Designing a nanobody against a staphylococcal YolD-like protein

The starting design is a nanobody whose three binding loops, CDR1 to CDR3, sit against a largely helical face of a YolD-like family protein from Staphylococcus.

Target sequence: PFKTITEQFERINQYIEDQNKVEKSKLSDEQLDMLDNVVQYKIYKNEQADIEYWKNGYYFTQTAYIKEINSMKKTIVISNETGNEYIEIPIDDIKNIE

Starting nanobody: EVQLVESGGGLVQAGDSLRLSCTASGRTSSDRYMAWFRQAPGKEREFVSVIFVEFGNTDYADSVRGRFSISADSAKNTVYLQMNSLKPEDTAVYYCAVARSHLLLLSSSGGSVDHWGQGTQVTVSS

Predicted complex (target, then binder):
Amino acid sequence: PFKTITEQFERINQYIEDQNKVEKSKLSDEQLDMLDNVVQYKIYKNEQADIEYWKNGYYFTQTAYIKEINSMKKTIVISNETGNEYIEIPIDDIKNIE
Amino acid sequence: EVQLVESGGGLVQAGDSLRLSCTASGRTSSDRYMAWFRQAPGKEREFVSVIFVEFGNTDYADSVRGRFSISADSAKNTVYLQMNSLKPEDTAVYYCAVARSHLLLLSSSGGSVDHWGQGTQVTVSS
């Protein structure tokens, strides 16, 4: 009974989360050009950036350093401050970088 | 309007080096990227290397990383591709390209590239 109730809560929570998901927004060509320039600047200056991106139906903001663009994978590679953890974010999922 | 003139191609042996040049006349501040693509017979044109001219940020296809080096001389409006340790698989027509956005270059075929050069042949014999 206790496990069954917990499993029902988890299924209900997952169902609720699925209904709250949003579609990824489309950026205009002008927005994509601006985003592209900001990414290159952040790589060049090695400055901290706030990256807003879509993942599995939700938007997140991650503070990180942009280390490179992987042209073959169409991703940006970002890292934590110490440079010992790396994450790749698909460029198509990026909404904004500041 | 942008005009791209490639030079430096030729016939070399495996293991040799070759340096390609591309001079871009009429490039404006919006033409921020210069790139190299290549096309072997019977294959699609593929990305080789790109440089963001203003800052010098670069990227390479995995097949050439560590062997090829892209650089720019903004005073001469010229981009270079230094190709070391050449292999027969590098045989292709090499094209210079200009683009305003990296997203356009993310197409592996370069379908959104603003301007292409005429190409220069590189042949690597074993």

All structures and binding outcomes here come from computer prediction, not measurement. Residues are numbered sequentially along each chain, without an antibody scheme, and belong to the nanobody unless marked as the target's.

In CDR1, R32 hydrogen-bonds to target N37, and Y33 to target D36 and Q40. CDR2 gathers F52, F55 and N57 around target Q40, while D59 and framework F47 meet target S71. In CDR3, R100 lies against target D33, and H102, L103 and L106 cover target D36, I69, S71, K74 and I91. Each step mutates the template, meaning the best design so far.

1. Problem: How does N57S, in CDR2, compare with the starting template? Solution: It ranks worse. N57 hydrogen-bonds to the backbone and side chain of target Q40, and serine may be too short to do the same. The variant cannot be placed reliably, so its contacts are unknown.

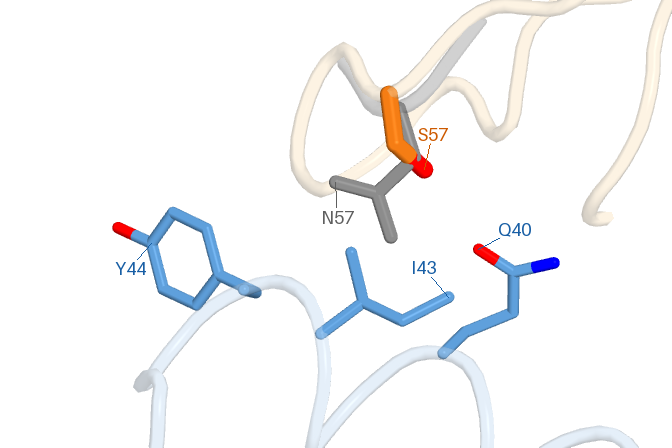
N57S overlaid on the template's pose near target Q40, I43 and Y44, with the old side chain gray, the new one orange and target residues blue. These views use one predicted model apiece and draw its polar contacts as dashes; the text goes by what most predictions agree on, which may be fewer bonds.

2. Problem: What does N57F do at the same position? Solution: The predicted effect is strongly negative. A phenyl ring cannot reproduce the amide's hydrogen bonds to target Q40 and may crowd the site, although no dependable pose is available to check this.

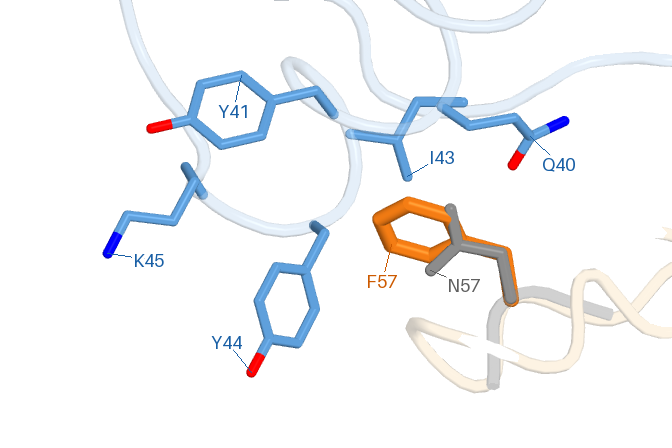
N57F overlaid on the template's pose near target Q40, I43 and Y44.

3. Problem: What follows from R32N in CDR1 together with R100I in CDR3? Solution: Predicted affinity is lower. N32 only grazes target N37, where arginine makes a hydrogen bond, and I100 loses most of the packing against target D33. Removing positive charge beside an acidic helix may also matter, but the two mutations cannot be judged separately.

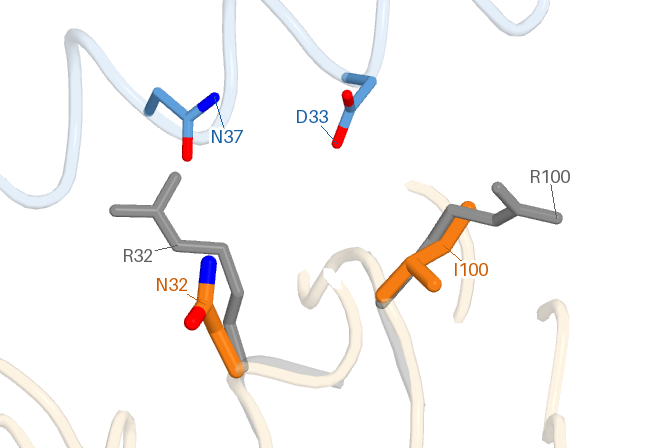
R100I and R32N with target D33 and N37.

4. Problem: How do F52I and F55L in CDR2 fare alongside S101A and S107N in CDR3? Solution: The combination ranks far worse. In the template, F52 rests on target Q40 and F55 spreads over target Q40, Y41 and Y44, while the serines make only glancing contact. Losing the flat aromatic surfaces is a plausible cause, but the variant's placement is too uncertain to tell.

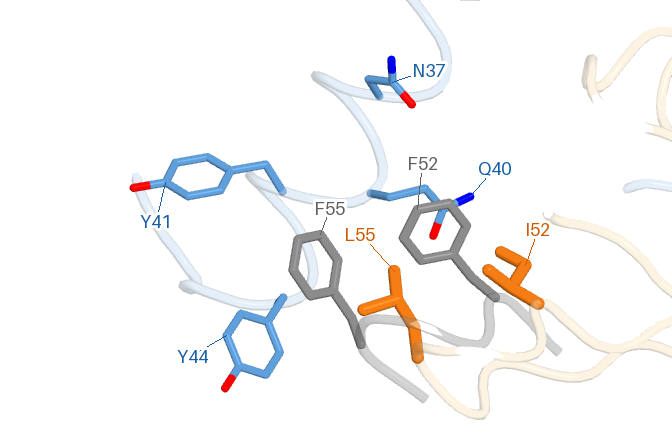
F55L and F52I with target N37, Q40, Y41 and Y44.

5. Problem: What happens with Y33A, N57K, S101A and S107P, spread over all three loops? Solution: This set is computed to be highly unfavorable, and the starting design remains the template. The side chains of Y33 and N57, which hydrogen-bond to the target's D36 and Q40 patch, are gone, and proline may constrain CDR3. With no trustworthy pose, these explanations stay tentative.

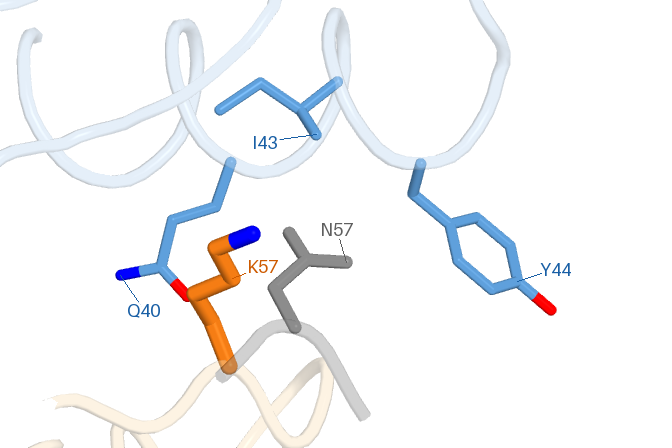
N57K with target Q40, I43 and Y44.

6. Problem: What does Y33H do on its own in CDR1? Solution: The modelled interface improves greatly, and this variant becomes the template. Histidine keeps the hydrogen bond to target D36 but gives up tyrosine's packing and its bond to target Q40. Elsewhere, N57, S101 and L103 gain packing against target I43, D33 and I69, respectively. The smaller ring may let the neighboring loops settle closer.

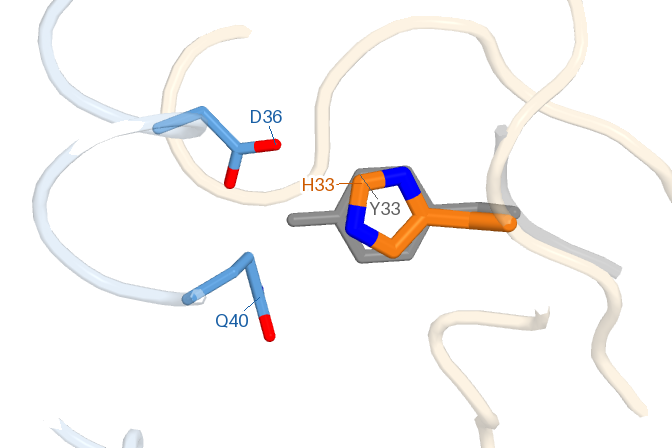
Y33H with target D36 and Q40.

7. Problem: How does the design respond to F52H in CDR2 plus H102Y, L104R and S108Q in CDR3? Solution: Predicted affinity is higher, and all four mutations are carried forward. Where L104 lies against target D29 and L32, R104 forms salt bridges with target D29 and D33. Position 108 switches its hydrogen bonding from target D92 to target D29. H52 still rests on target Q40, and Y102 keeps its contacts with target D36 and I69 but loses the bond to target S71. Framework contact shifts too, as F47 leaves target S71 and D62 meets target M72. Charge pairing is an appealing explanation, though no mutation is isolated.

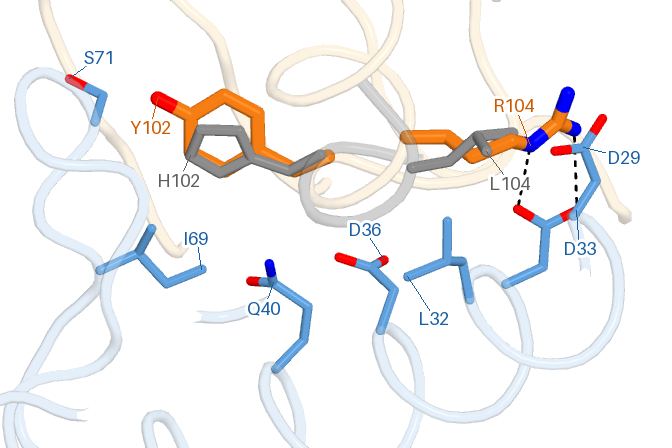
H102Y and L104R with target D29, D33, D36, I69 and S71.

8. Problem: What is the effect of R32K in CDR1? Solution: The ranking is about the same, and the template keeps R32. In this template arginine only brushes target N37, and lysine does likewise while preserving the charge.

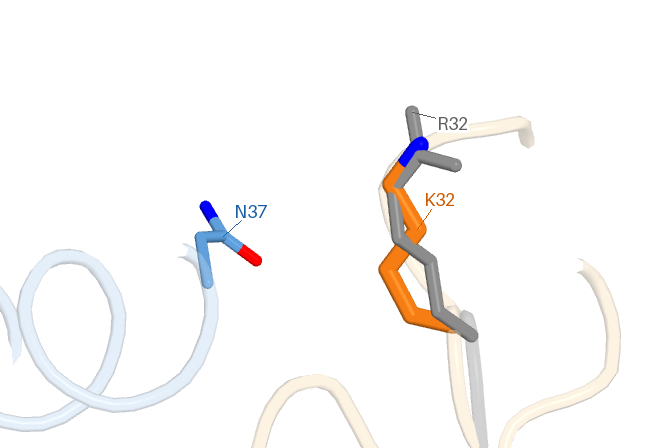
R32K with target N37.

9. Problem: Where do H52Q and F55Y, both in CDR2, leave the design? Solution: Predicted affinity is essentially unchanged, so the pair is not adopted. Glutamine lies against target Q40 as histidine does, and tyrosine covers target Q40, Y41 and Y44 as phenylalanine does. The added hydroxyl finds no evident partner.

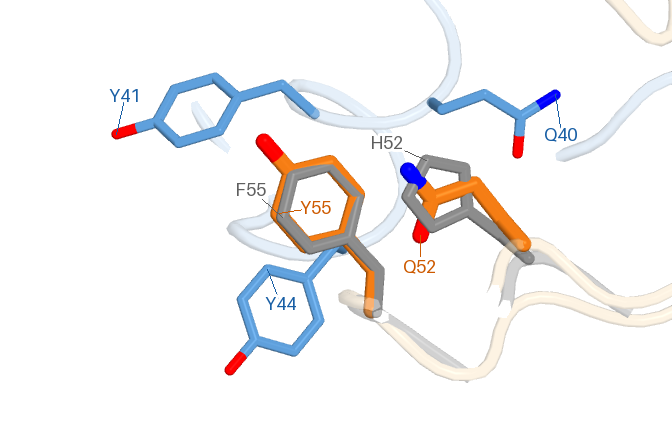
F55Y and H52Q with target Q40, Y41 and Y44.

10. Problem: What results from D59N in CDR2 with L103V, R104N and L106F in CDR3? Solution: The modelled interface deteriorates sharply. N104 touches target L32 but cannot form arginine's salt bridges. V103 loses leucine's reach to target L35 and I91, meeting target V39 instead, and F106 lacks the backbone hydrogen bond to target K74. A new bond from N59 to the backbone of target I69 and a salt bridge from R100 to target D33 apparently fail to compensate.

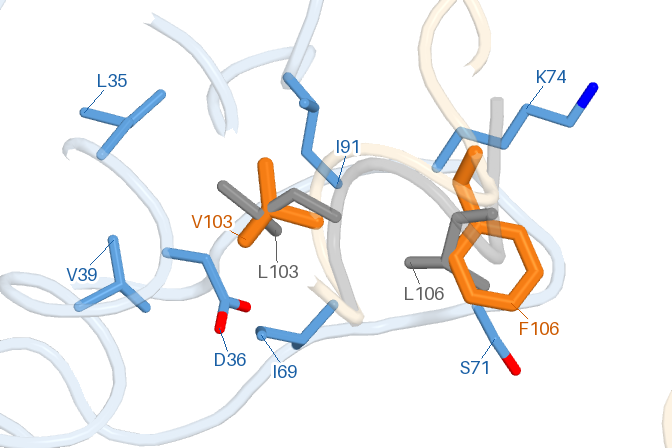
L103V and L106F with target L35, D36, V39, S71, K74 and I91.

11. Problem: How do the CDR3 mutations S101K and L106H perform? Solution: Together they rank far worse. K101 still touches target D33 but loses serine's hydrogen bond to it, and the salt bridge from R104 to that residue also disappears. H106 loses the backbone bond to target K74. Lysine may be too long for this spot despite its complementary charge, though either mutation could be responsible.

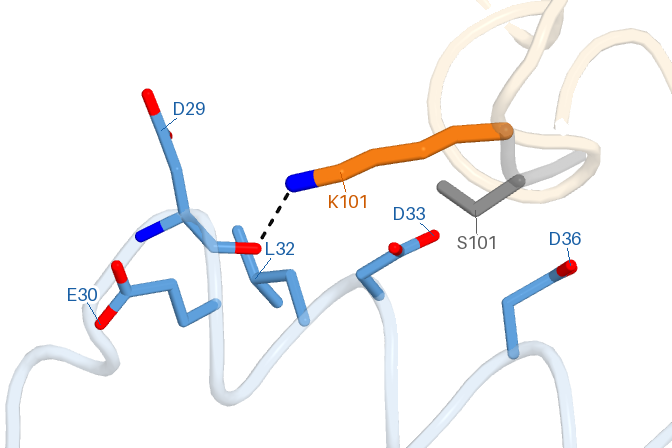
S101K with target D29, D33 and D36.

12. Problem: What does V53L change in CDR2? Solution: The predicted effect is neutral, and V53 stays. Neither side chain holds a lasting contact with the target, which probably explains the tolerance. R32 picks up packing against target N37 without a clear benefit.

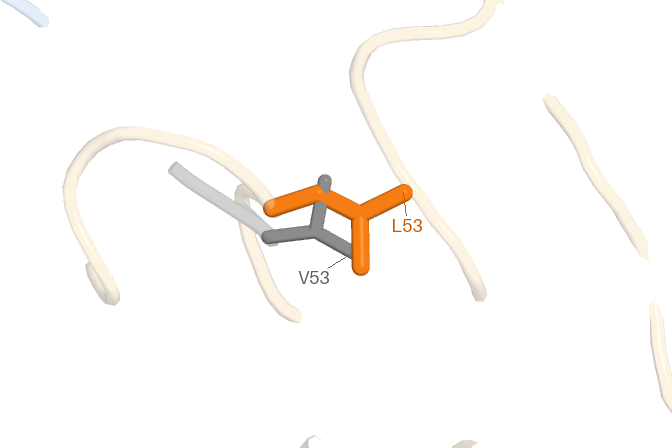
V53L, with no target residue close enough to draw.

13. Problem: How does D59N in CDR2 fare when paired with R104Y in CDR3? Solution: The pair is computed to be unfavorable. Y104 hydrogen-bonds to target D29 and lies against target L32, but the arginine salt bridges vanish, as does the bond from Q108 to target D29. As in step 10, N59 reaches the backbone of target I69 and R100 pairs with target D33. Both steps suggest that charge at 104 matters, but both also contain D59N.

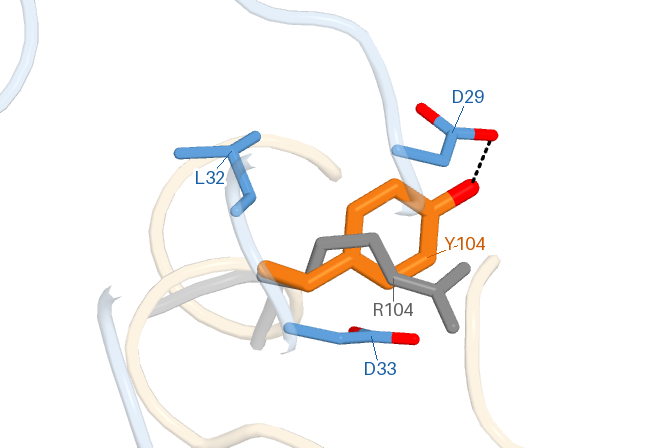
R104Y with target D29, L32 and D33.

14. Problem: What comes of Q108H in CDR3? Solution: The modelled interface holds steady, and the template retains Q108. Histidine takes over the hydrogen bond to target D29, suggesting that either polar side chain can fill this role.

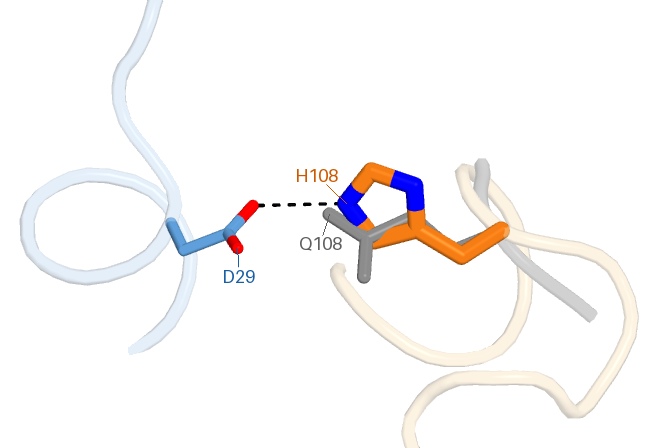
Q108H with target D29.

15. Problem: What is the outcome of H33S, F55Y, D59F and Y102K, across the three loops? Solution: Predicted affinity is much lower. S33 loses histidine's hydrogen bond to target D36 and its packing against target Q40. Y55 and K102 preserve the earlier contacts, while F59 adds packing against target Q40, I43 and I69, and R65 gains a salt bridge with target E68. The loss at 33 may outweigh these gains, although the contacts alone do not settle the cause.

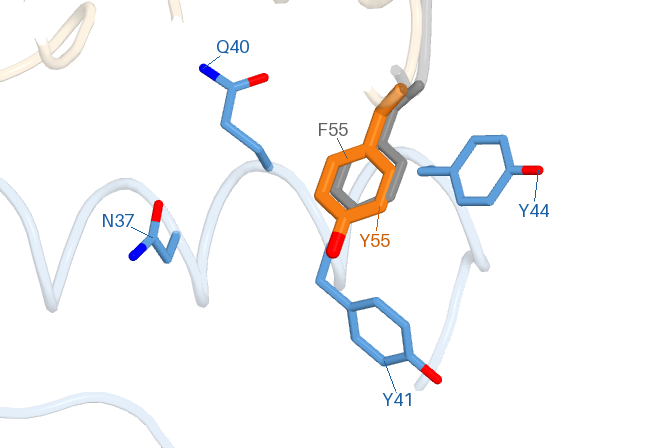
F55Y with target N37, Q40, Y41 and Y44.

16. Problem: What does L106F do alone in CDR3? Solution: Its predicted effect is negative. Phenylalanine lies against target S71 and K74, but the backbone hydrogen bond to target K74 is lost, along with the bond from Q108 to target D29. The bulkier ring probably displaces the loop, at a cost that new contacts from N57, D59 and L103 do not repay.

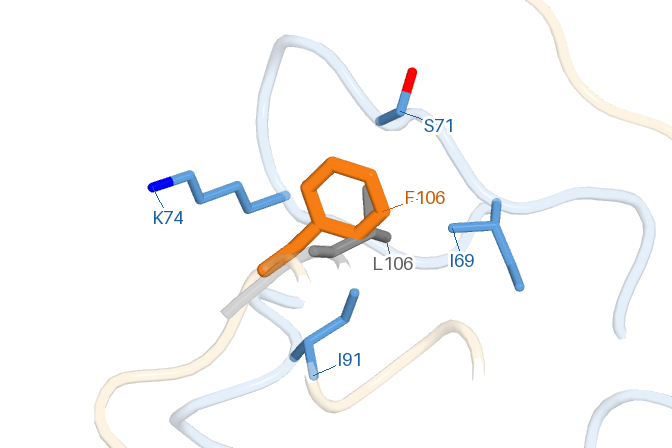
L106F with target I69, S71, K74 and I91.

17. Problem: How do N57R in CDR2 and R100K in CDR3 compare with the template? Solution: They rank about level with it and are not kept. R57 trades the hydrogen bonds to target Q40 for a salt bridge with target E68 and a bond to the backbone of target I69. K100, like R100, skims the target helix. New polar partners may explain why arginine is tolerated at 57 when serine and phenylalanine, in an earlier template, are not.

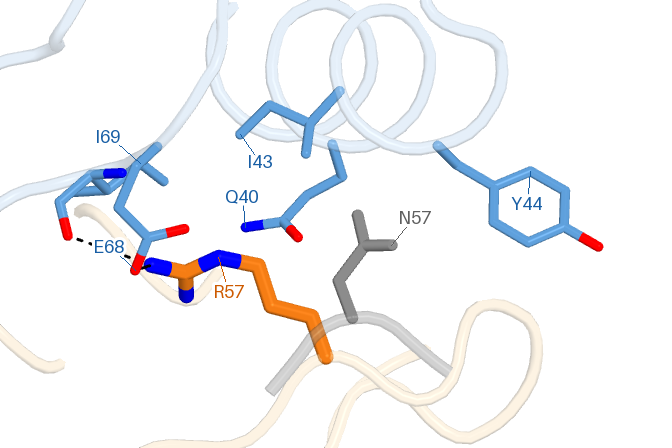
N57R with target Q40, E68 and I69.

18. Problem: What happens when F55Y in CDR2 is combined with S107L in CDR3? Solution: The predicted effect is positive, and both mutations enter the template. S107 scarcely reaches target L32, whereas leucine nestles against target L32, K74, I91 and D92, and L103 gains contact with target I69. Y55 keeps the same partners as F55. Given the neutral result of step 9, added hydrophobic packing at 107 is the likelier cause, though S107L is not tested alone.

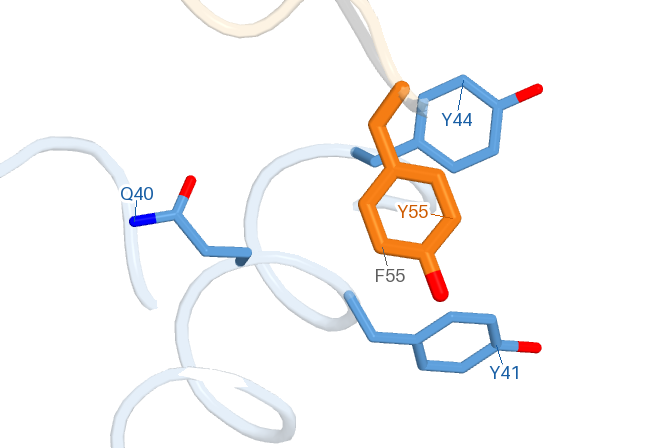
F55Y with target Q40, Y41 and Y44.

The best design overall comes from step 18 and carries Y33H, F52H, F55Y, H102Y, L104R, S107L and S108Q. It ranks far better than the start, and its interface is predicted with confidence.

Final nanobody: EVQLVESGGGLVQAGDSLRLSCTASGRTSSDRHMAWFRQAPGKEREFVSVIHVEYGNTDYADSVRGRFSISADSAKNTVYLQMNSLKPEDTAVYYCAVARSYLRLLLQSGGSVDHWGQGTQVTVSS

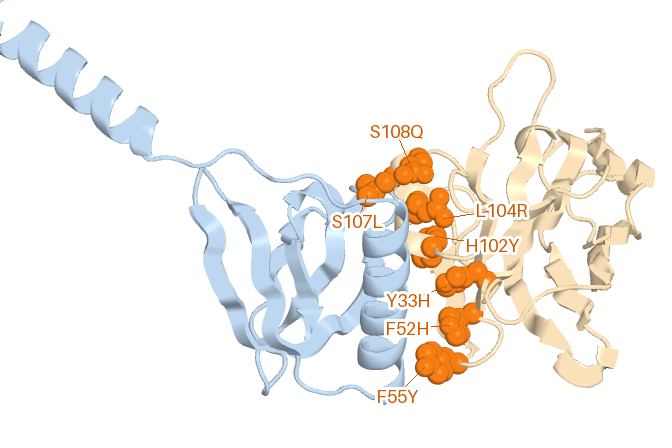
The whole final complex, with the target pale blue, the nanobody pale orange and side chains that differ from the start as orange spheres.

The predictions favor a binder that follows the target helix from its acidic end to its aromatic end. At the acidic end, they favor R104 pairing with target D29 and D33, supported by a small polar S101 and by glutamine or histidine at 108. In the middle, histidine at 33, bonded to target D36, is the one gain traced to a single mutation. Position 57 appears to need a polar side chain long enough to reach target Q40 or E68. At the aromatic end, phenylalanine or tyrosine at 55 covers target Y41 and Y44.

Beside the helix, the favored design places leucines at 103 and 107 against the hydrophobic patch around target I91. Backbone hydrogen bonds tie positions 102 and 103 to target D36, and L106 to target K74. Conservative changes at 32 and 53 make little difference.

The clearest things to avoid are serine or phenylalanine at 57 and phenylalanine at 106. Less directly, the combined mutations argue against very small residues at 33, aliphatic replacements at 52 and 55, lysine at 101 and loss of charge at 104. Overall, the predictions favor adding packing and charge pairing while keeping the hydrogen bonds to target D36 and K74 intact.